# Shaping a minibinder against a MerR-type protein

The target, an HTH merR-type domain-containing protein from Chromatiaceae: MQALQLRERAGCAEAERKAWERVGVLVAMRPAAGTGVHAQYDDANLVAALIAMEMKRMGVTASRYAAAFSALHTWLRARSSLDWPRYRVFMAPGRTEFQRSGEPTATALAGFSLDLKPLCARLFGDKRPEPLQRALPLPLGAVR

The starting binder, a helical miniprotein of 77 residues: GEEFFEKAFERVKNDSGWLREELEALLSPEQQAEFYRQLRKQGYEAFKKEGFKSEGQFLFWLADQAEALLEAVKAAQ

Predicted structure:
């Protein structure tokens, strides 16, 4: 997506997008070339922007978390975006950890712990149908 | 249409590393095949009944449905 689309979806200003790119919160997949070539961002950048917006709402400067955002970008790109909603991320200035949602949080230091599922829901639209009834037609325990 | 559903199902099956890890730890190969068969059936029924607004919305819904089905399997064990 181009910079304007990223800003609209994340709810951030152009000055914020530029500042975040300068410090590594955002990492363009294709940088702007200055002659009509616009910066291109992927879904990992939208997740990073959404996290930075949460930090902003809490009065936290995202640039202090540059190393944590670098680790976030690496982790997100190492796997399918289908995996992202199953995880919770813990971010501190020098430390980033990922845990399956529903596992106990290992809380040793101050930082941000964010479920990725609500953020991922914003990537593809706001409302989804409820899951179907979970009853199985045939119990899997009967299948050998 | 049906081509889109097949592509989305195959992507959930092939690209969801979290799902494969859970199923391999919990189920035999035969039970895994049955899990995917049931997921496919439930996903197709929802695809026909529900108004999904985009490919991405359906794909993430199908992954959420897989998680719900997995939790039901765990509860039955």
């Amino acid at each position: 997506m181009q910079a304007l689309q990223l800003r609209e979806r994340a709810g951030c200003a152009e000055a914020e997008r530029k500042a975040w790119e300068r410090v590594g919160v955002l990492v363009a997949m294709r940088p702007a070339a200055g002659t009509g070539v616009h910066a291109q961002y992927d879904d990992a950048n939208l997740v990073a922007a959404l996290i930075a917006m949460e930090m902003k709402r809490m009065g936290v400067t995202a640039s202090r978390y540059a190393a944590a955002f670098s680790a976030l970008h690496t982790w997100l790109r190492a796997r399918s975006s289908l995996d992202w909603p199953r995880y919770r991320v813990f971010m501190a200035p020098g430390r980033t950890e990922f845990q399956r949602s529903g596992e106990p949080t290992a809380t040793a230091l101050a930082g941000f712990s964010l479920d990725l599922k609500p953020l991922c829901a914003r990537l593809f639209g706001d409302k989804r149908p409820e899951p179907l009834q979970r009853a199985l037609p045939l119990p899997l325990g009967a299948v050998r | 249409g049906e081509e889109f559903f097949e592509k989305a199902f195959e992507r959930v099956k092939n690209d969801s590393g979290w799902l494969r890890e859970e199923l391999e730890a919990l189920l035999s190969p035969e039970q895994q095949a049955e899990f995917y068969r049931q997921l496919r059936k439930q996903g197709y029924e929802a695809f026909k009944k529900e108004g999904f607004k985009s490919e991405g919305q359906f794909l993430f819904w199908l992954a959420d449905q897989a998680e719900a089905l997995l939790e039901a399997v765990k509860a039955a064990q």

The site on the target includes a short helical stretch around Leu82, Asp83 and Arg86, the basic residues Arg100, Lys117 and Arg128, and a long loop rich in proline and leucine that runs into the tail at Arg144. All effects on binding described here, like the structures behind them, are computed rather than measured.

Each trial changes binder residues in the parent, meaning the best design so far.

## The patch around Arg86 and Arg128

What does Asp64Gly do to the starting design? Predicted affinity falls sharply. Asp64, on binder helix 4, forms salt bridges with target Arg86 and Arg128, whereas glycine keeps no steady contact. Losing the negative charge between two arginines is the likely cost, and glycine may also loosen the helix.

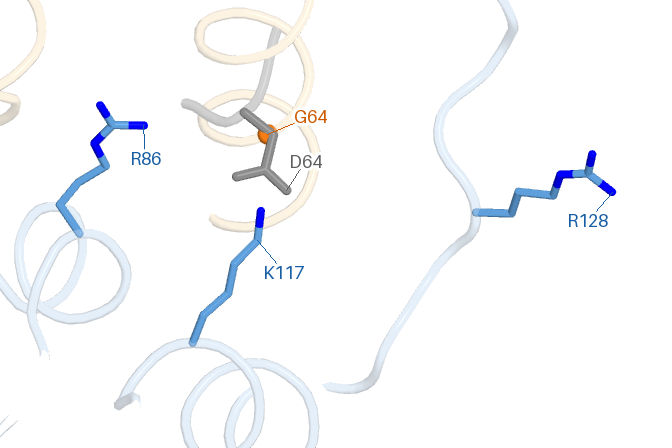
Asp64Gly, with the old side chain in gray, the new residue in orange and target Arg86, Lys117 and Arg128 in blue. These views use one predicted model apiece and draw its polar contacts as dashes; a bond that most other predictions lack is treated as absent in the text.

How does Asp64Ala fare instead? It too is strongly disfavored by the calculation, so the starting design remains the parent. Alanine rests against target Pro129, but both salt bridges vanish and the binder shifts position. Since alanine suits helices well, the missing carboxylate explains these two results better than glycine's flexibility does.

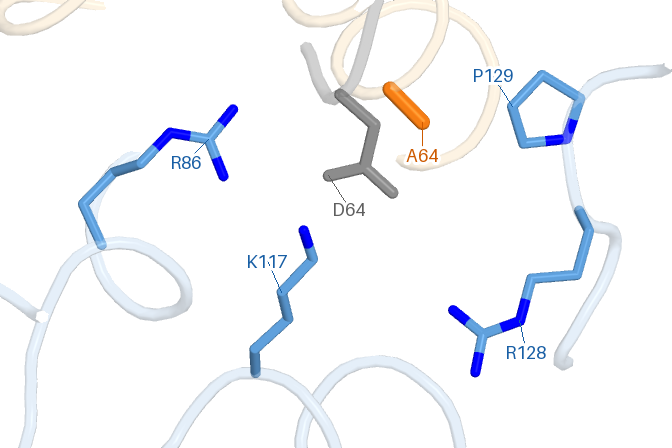
Asp64Ala beside target Arg86, Lys117, Arg128 and Pro129.

## The target's tail and the middle of binder helix 4

What follows from Glu30Arg, on binder helix 3? The design is more likely to bind, by the model, and becomes the parent. Glutamate merely lies against target Arg144, while arginine also hydrogen bonds to its backbone. Elsewhere, binder Ser16 gains a hydrogen bond to target Asp83, and binder Lys53 a salt bridge to target Asp126, so the benefit may be partly indirect.

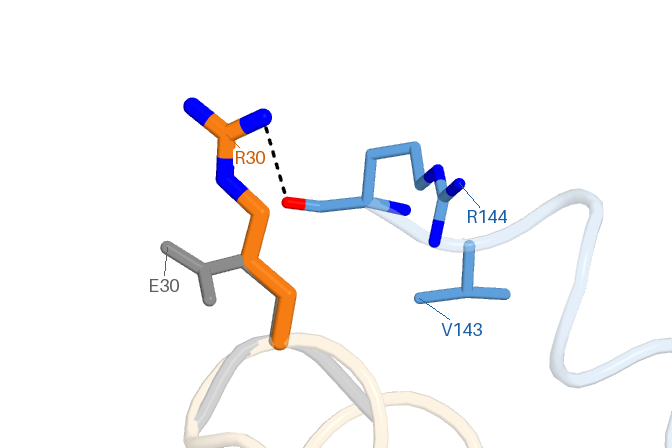
Glu30Arg beside target Val143 and Arg144.

What is the effect of removing a methyl group with Ala63Gly? Predicted affinity rises, and the change is kept. Either residue hydrogen bonds through its backbone to target Arg86. The differences lie elsewhere: binder Val12 and Trp18 now touch target Leu82, and binder Asp15 pairs its backbone with that of target Ser80, although the Lys53 salt bridge is lost. The smaller residue may let this side of the binder settle closer.

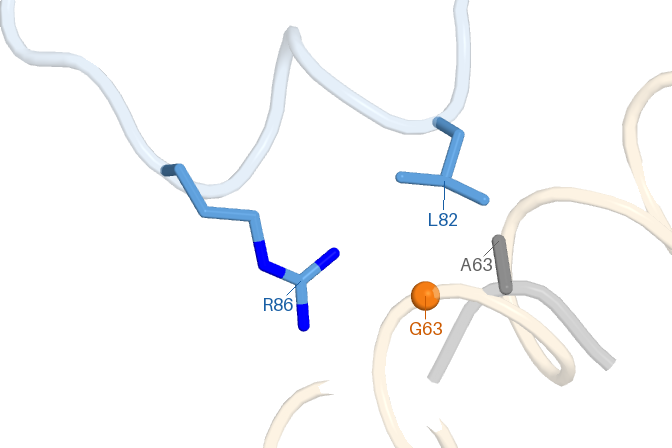
Ala63Gly beside target Leu82 and Arg86.

With Gly63 in place, what does Arg30Glu do? Predicted affinity is lower, and the parent keeps its arginine. Arg30 lies against target Arg144, which glutamate only grazes. The binder also shifts, losing the contacts of its Val12, Asp15 and Ser16 with target Leu82, Ser80 and Asp83. At this stage, position 30 appears to influence how the whole binder sits.

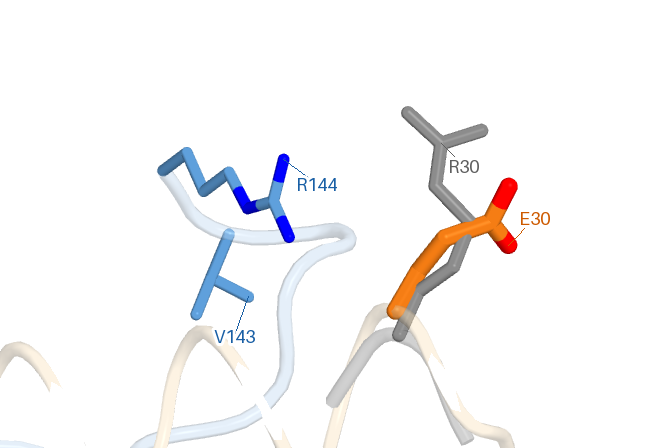
Arg30Glu beside target Val143 and Arg144.

## The target loop from Lys127 to Leu132

What happens with Arg30Glu + Trp61Tyr + Ala68Gln? The combination is favored by the calculation, and all three changes pass into the new parent. Glu30 gives up the contact with target Arg144. Tyr61 loses tryptophan's hydrogen bond to the backbone of target Pro129 but lies along Lys127, Arg128 and Pro129. Where Ala68 hardly reaches target Leu132, Gln68 rests on it and hydrogen bonds to the backbone of Glu130.

Because Arg30Glu alone is disfavored, the gain probably comes from a better fit along this loop, though the trial cannot divide the credit between Tyr61 and Gln68.

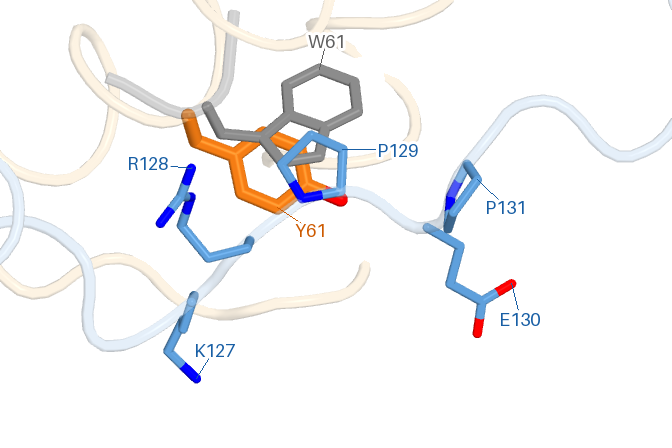
Trp61Tyr beside the target loop from Lys127 to Pro131.

How does Glu30Asp + Glu34Arg + Gln68Phe compare? This design is less likely to bind, by the model, and is set aside. Position 30 still has no steady partner. Arg34 keeps glutamate's contact with target Pro139 but loses Leu140. Phe68 spreads over target Pro129 through Leu132, yet its ring cannot make the hydrogen bond to Glu130. Broader packing may be a poor trade for that bond, but the other two changes could also be responsible.

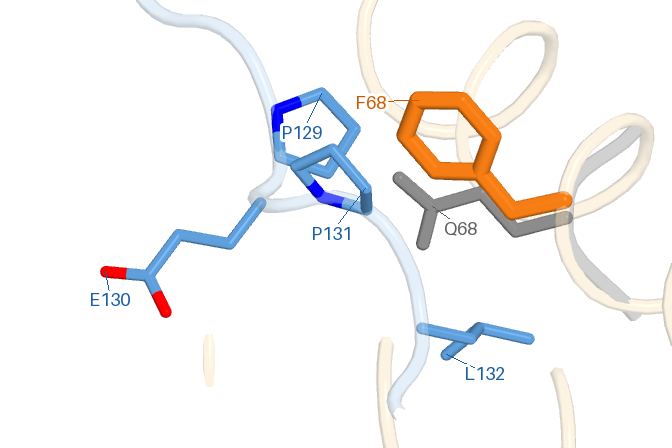
Gln68Phe beside target Pro129, Glu130, Pro131 and Leu132.

## The flanks of the interface

Where does Glu21Gln + Phe35Trp + Glu67Asp leave the design? Predicted affinity is about the same, and the parent stands. Gln21 replaces a salt bridge to target Arg100 with a hydrogen bond. Trp35 just brushes target Leu140, where phenylalanine has no steady contact. The shorter Asp67 keeps the salt bridge to target Arg86 but loses the one to Lys117, and binder Asp64 loses its bridge to Arg86. New hydrogen bonds from binder Arg11 to the target backbone may offset these losses.

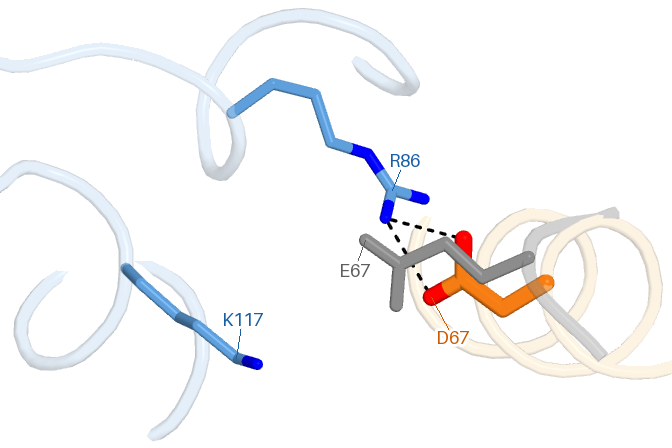
Glu67Asp beside target Arg86 and Lys117.

What comes of making position 34 hydrophobic with Glu34Leu? The calculation has no clear preference, so Glu34 stays. Both side chains lie against target Pro139 and Leu140. This suggests that glutamate's carbon stem already supplies the useful packing and that its charge matters little.

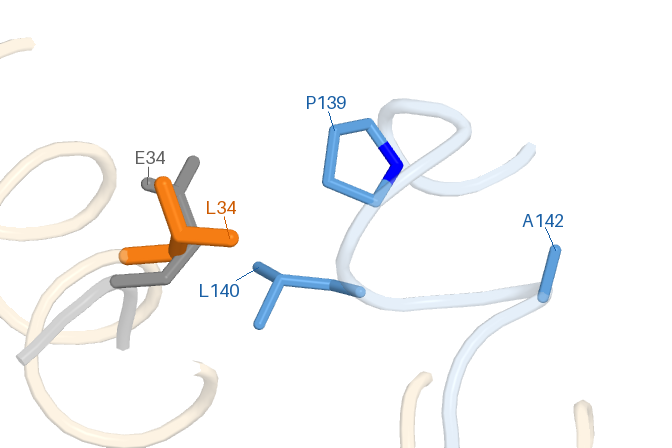
Glu34Leu beside target Pro139, Leu140 and Ala142.

What about Asp15Glu + Gln38Glu + Leu62Gln? Predicted affinity falls, and none of the changes is kept. Glu15 preserves the backbone hydrogen bond and packing with target Ser80. Glu38 loses glutamine's contact with target Leu138, and Gln62 only skims target Leu82, against which leucine packs. A polar group in place of that hydrophobic contact is a plausible cause, but it is not tested alone.

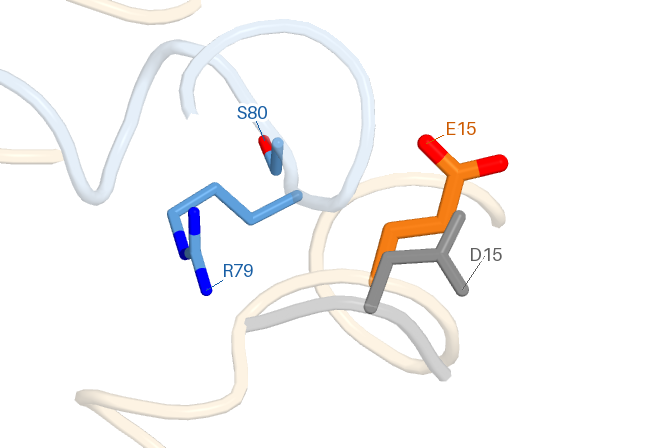
Asp15Glu beside target Arg79 and Ser80.

How does the design respond to Gln38Asp alone? It is about as likely to bind, by the model, and the parent is retained. Glutamine rests on target Leu138, while the shorter aspartate scarcely reaches Leu138 or Pro139. That contact seems dispensable, which adds to the suspicion on Leu62Gln in the previous trial.

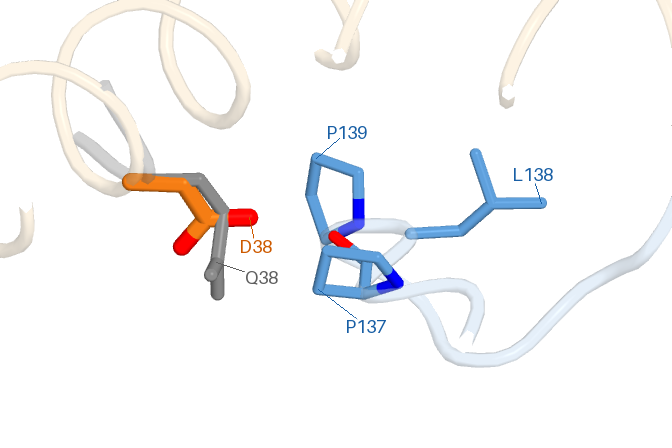
Gln38Asp beside target Pro137, Leu138 and Pro139.

## The target stretch from Ser80 to Arg86

What does moving a side-chain branch with Leu59Ile do? Predicted affinity holds level, and Leu59 remains. Isoleucine keeps leucine's contact with target Leu82 and adds one with Ser81. Either hydrophobic shape appears to cover this spot adequately.

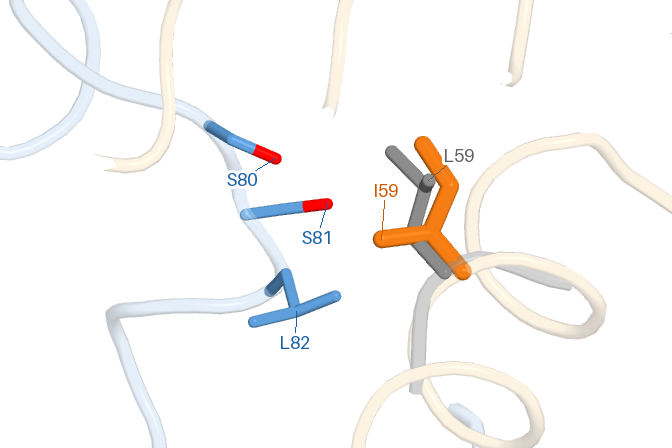
Leu59Ile beside target Ser80, Ser81 and Leu82.

How does Glu22Asp + Glu30Leu + Glu67Asp turn out? Predicted affinity is much lower, and the set is dropped. Asp22 retains the salt bridge to target Arg100, and Leu30, like glutamate, has no steady contact. Asp67 again keeps target Arg86 and loses Lys117. Further away, binder Val12 leaves target Leu82 and binder Asp15 leaves target Ser80.

Glu67Asp also occurs in an earlier, neutral combination, so it cannot simply take the blame. Shortening two acidic side chains at once may pull the binder out of register.

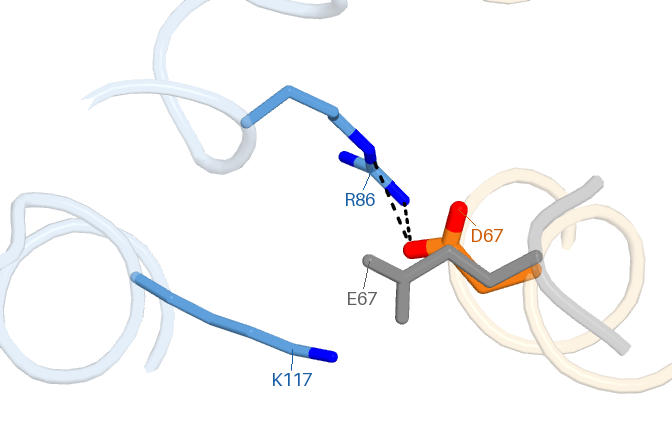
Glu67Asp with target Arg86 and Lys117.

What is the result of removing a hydroxyl with Ser16Ala? The change is strongly disfavored by the calculation, and serine stays. Ser16, in a binder loop, hydrogen bonds to target Asp83, while alanine can only lean on Leu82. Binder Asp15 also loses its hold on target Ser80, and binder Glu21 its salt bridge to target Arg100. The hydroxyl probably anchors the loop and so positions its neighbors.

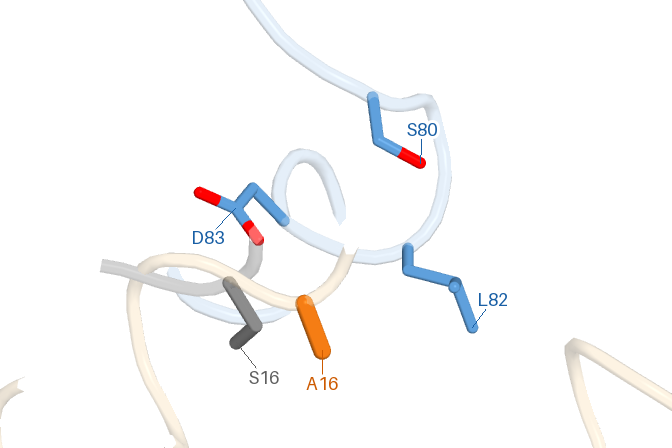
Ser16Ala beside target Ser80, Leu82 and Asp83.

## Binder helix 3 and the target's basic patch

What does an aromatic ring bring in Gln38Phe? Predicted affinity is essentially unchanged, and the parent keeps Gln38. Phenylalanine lies on target Pro137 instead of Leu138. With amide, acid and ring all faring alike as single variants, this position seems to have little preference.

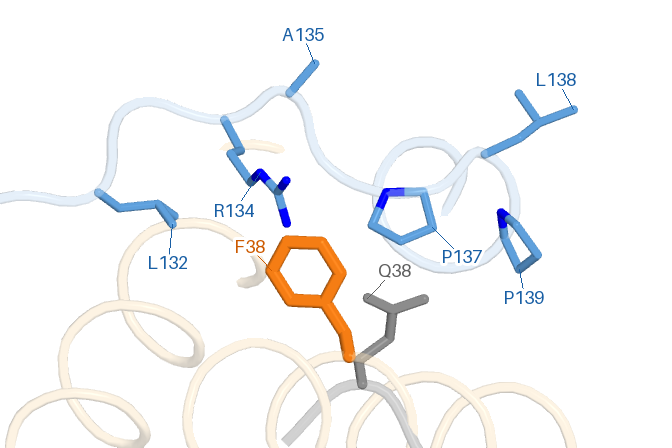
Gln38Phe beside target Leu132, Pro137, Leu138 and Pro139.

How does the small polar side chain of Asp64Ser perform? The design is less likely to bind, by the model, so Asp64 is retained. In this parent, aspartate forms salt bridges with target Arg86, Lys117 and Arg128 and touches Pro129. Serine keeps only the proline contact. Together with the glycine and alanine results, this points to a need for negative charge that a hydroxyl cannot meet.

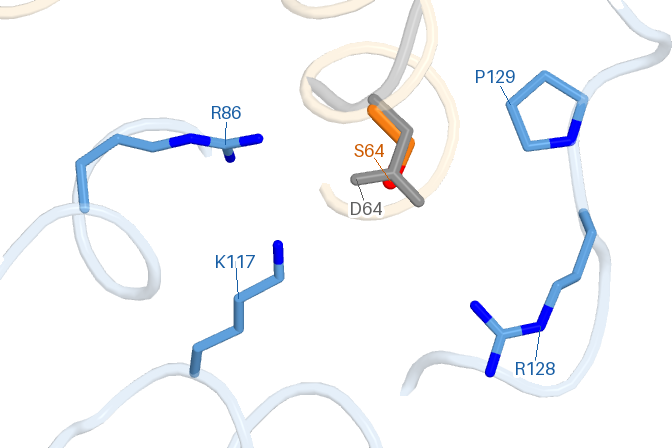
Asp64Ser beside target Arg86, Lys117, Arg128 and Pro129.

What happens when Gln31Glu adds a charge near the target's tail? The calculation rates it about equal to the parent, and it is not adopted. Glu31 keeps the contact with target Leu140, adding a hydrogen bond to the backbone of Gly141 and a salt bridge to Arg144. Bonds to an exposed, probably mobile tail may only repay the cost of ordering it and displacing water.

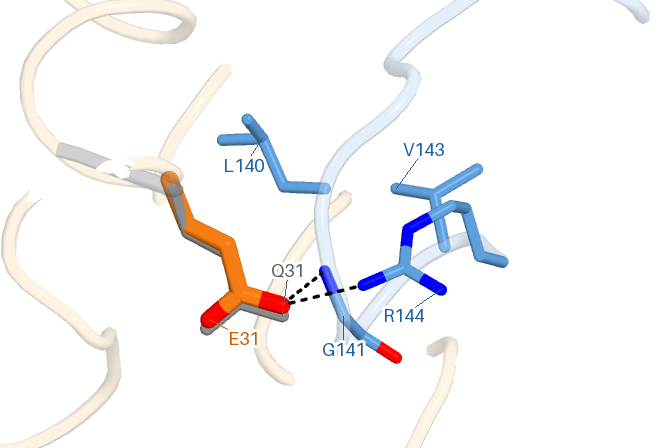
Gln31Glu beside target Leu140, Gly141, Val143 and Arg144.

What happens when Glu30Gln removes a charge next door? Predicted affinity hardly moves, and the parent stays as it is. Neither residue makes steady contact with the target, which fits a position that now lies outside the interface.

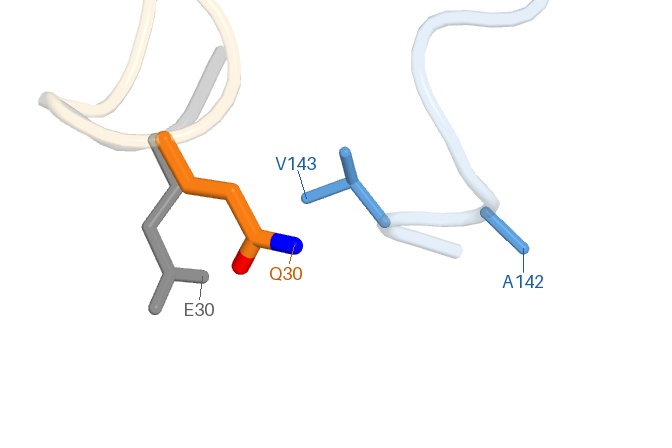
Glu30Gln near target Ala142 and Val143.

## The whole interface

The best design overall: GEEFFEKAFERVKNDSGWLREELEALLSPEQQAEFYRQLRKQGYEAFKKEGFKSEGQFLFYLGDQAEQLLEAVKAAQ

It differs from the start by Trp61Tyr + Ala63Gly + Ala68Gln, with position 30 back at glutamate. Its predicted affinity is much higher than that of the starting design, and its interface is modelled with confidence.

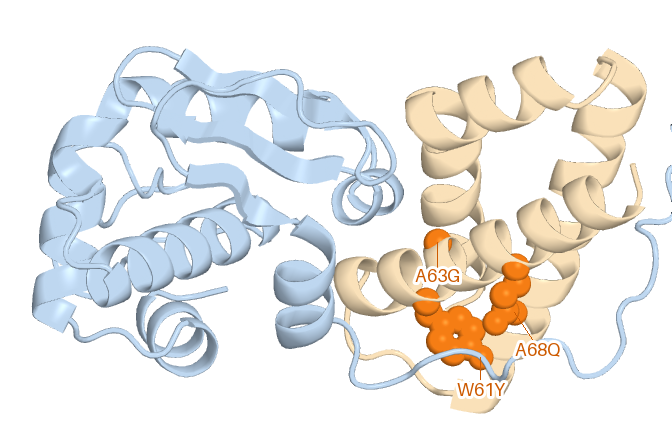
The final complex, with the target in pale blue, the binder in pale orange and the side chains that differ from the start as orange spheres.

The predictions favor a binder with two polar anchors: an acid at position 64 facing target Arg86, Lys117 and Arg128, and a small hydrogen bond donor at position 16 facing target Asp83. Binder glutamates 21, 22 and 67 add salt bridges around them. Hydrophobic binder residues 12, 18, 59 and 62 cover target Leu82, while binder Phe60 sits against target Pro85 and Phe124. The calculation also prefers glycine to alanine at 63, and favors the design that pairs Tyr61 with Gln68 along the target loop.

The changes to avoid, by the model, are neutralizing Asp64 and removing the hydroxyl of Ser16. Shortening Glu22 and Glu67 together, making Leu62 polar and replacing Gln68 with phenylalanine are also suspect, although that evidence comes only from combinations. Once Tyr61 and Gln68 are in place, the single changes tried at binder positions 30, 31, 34 and 38 do little for predicted affinity in either direction.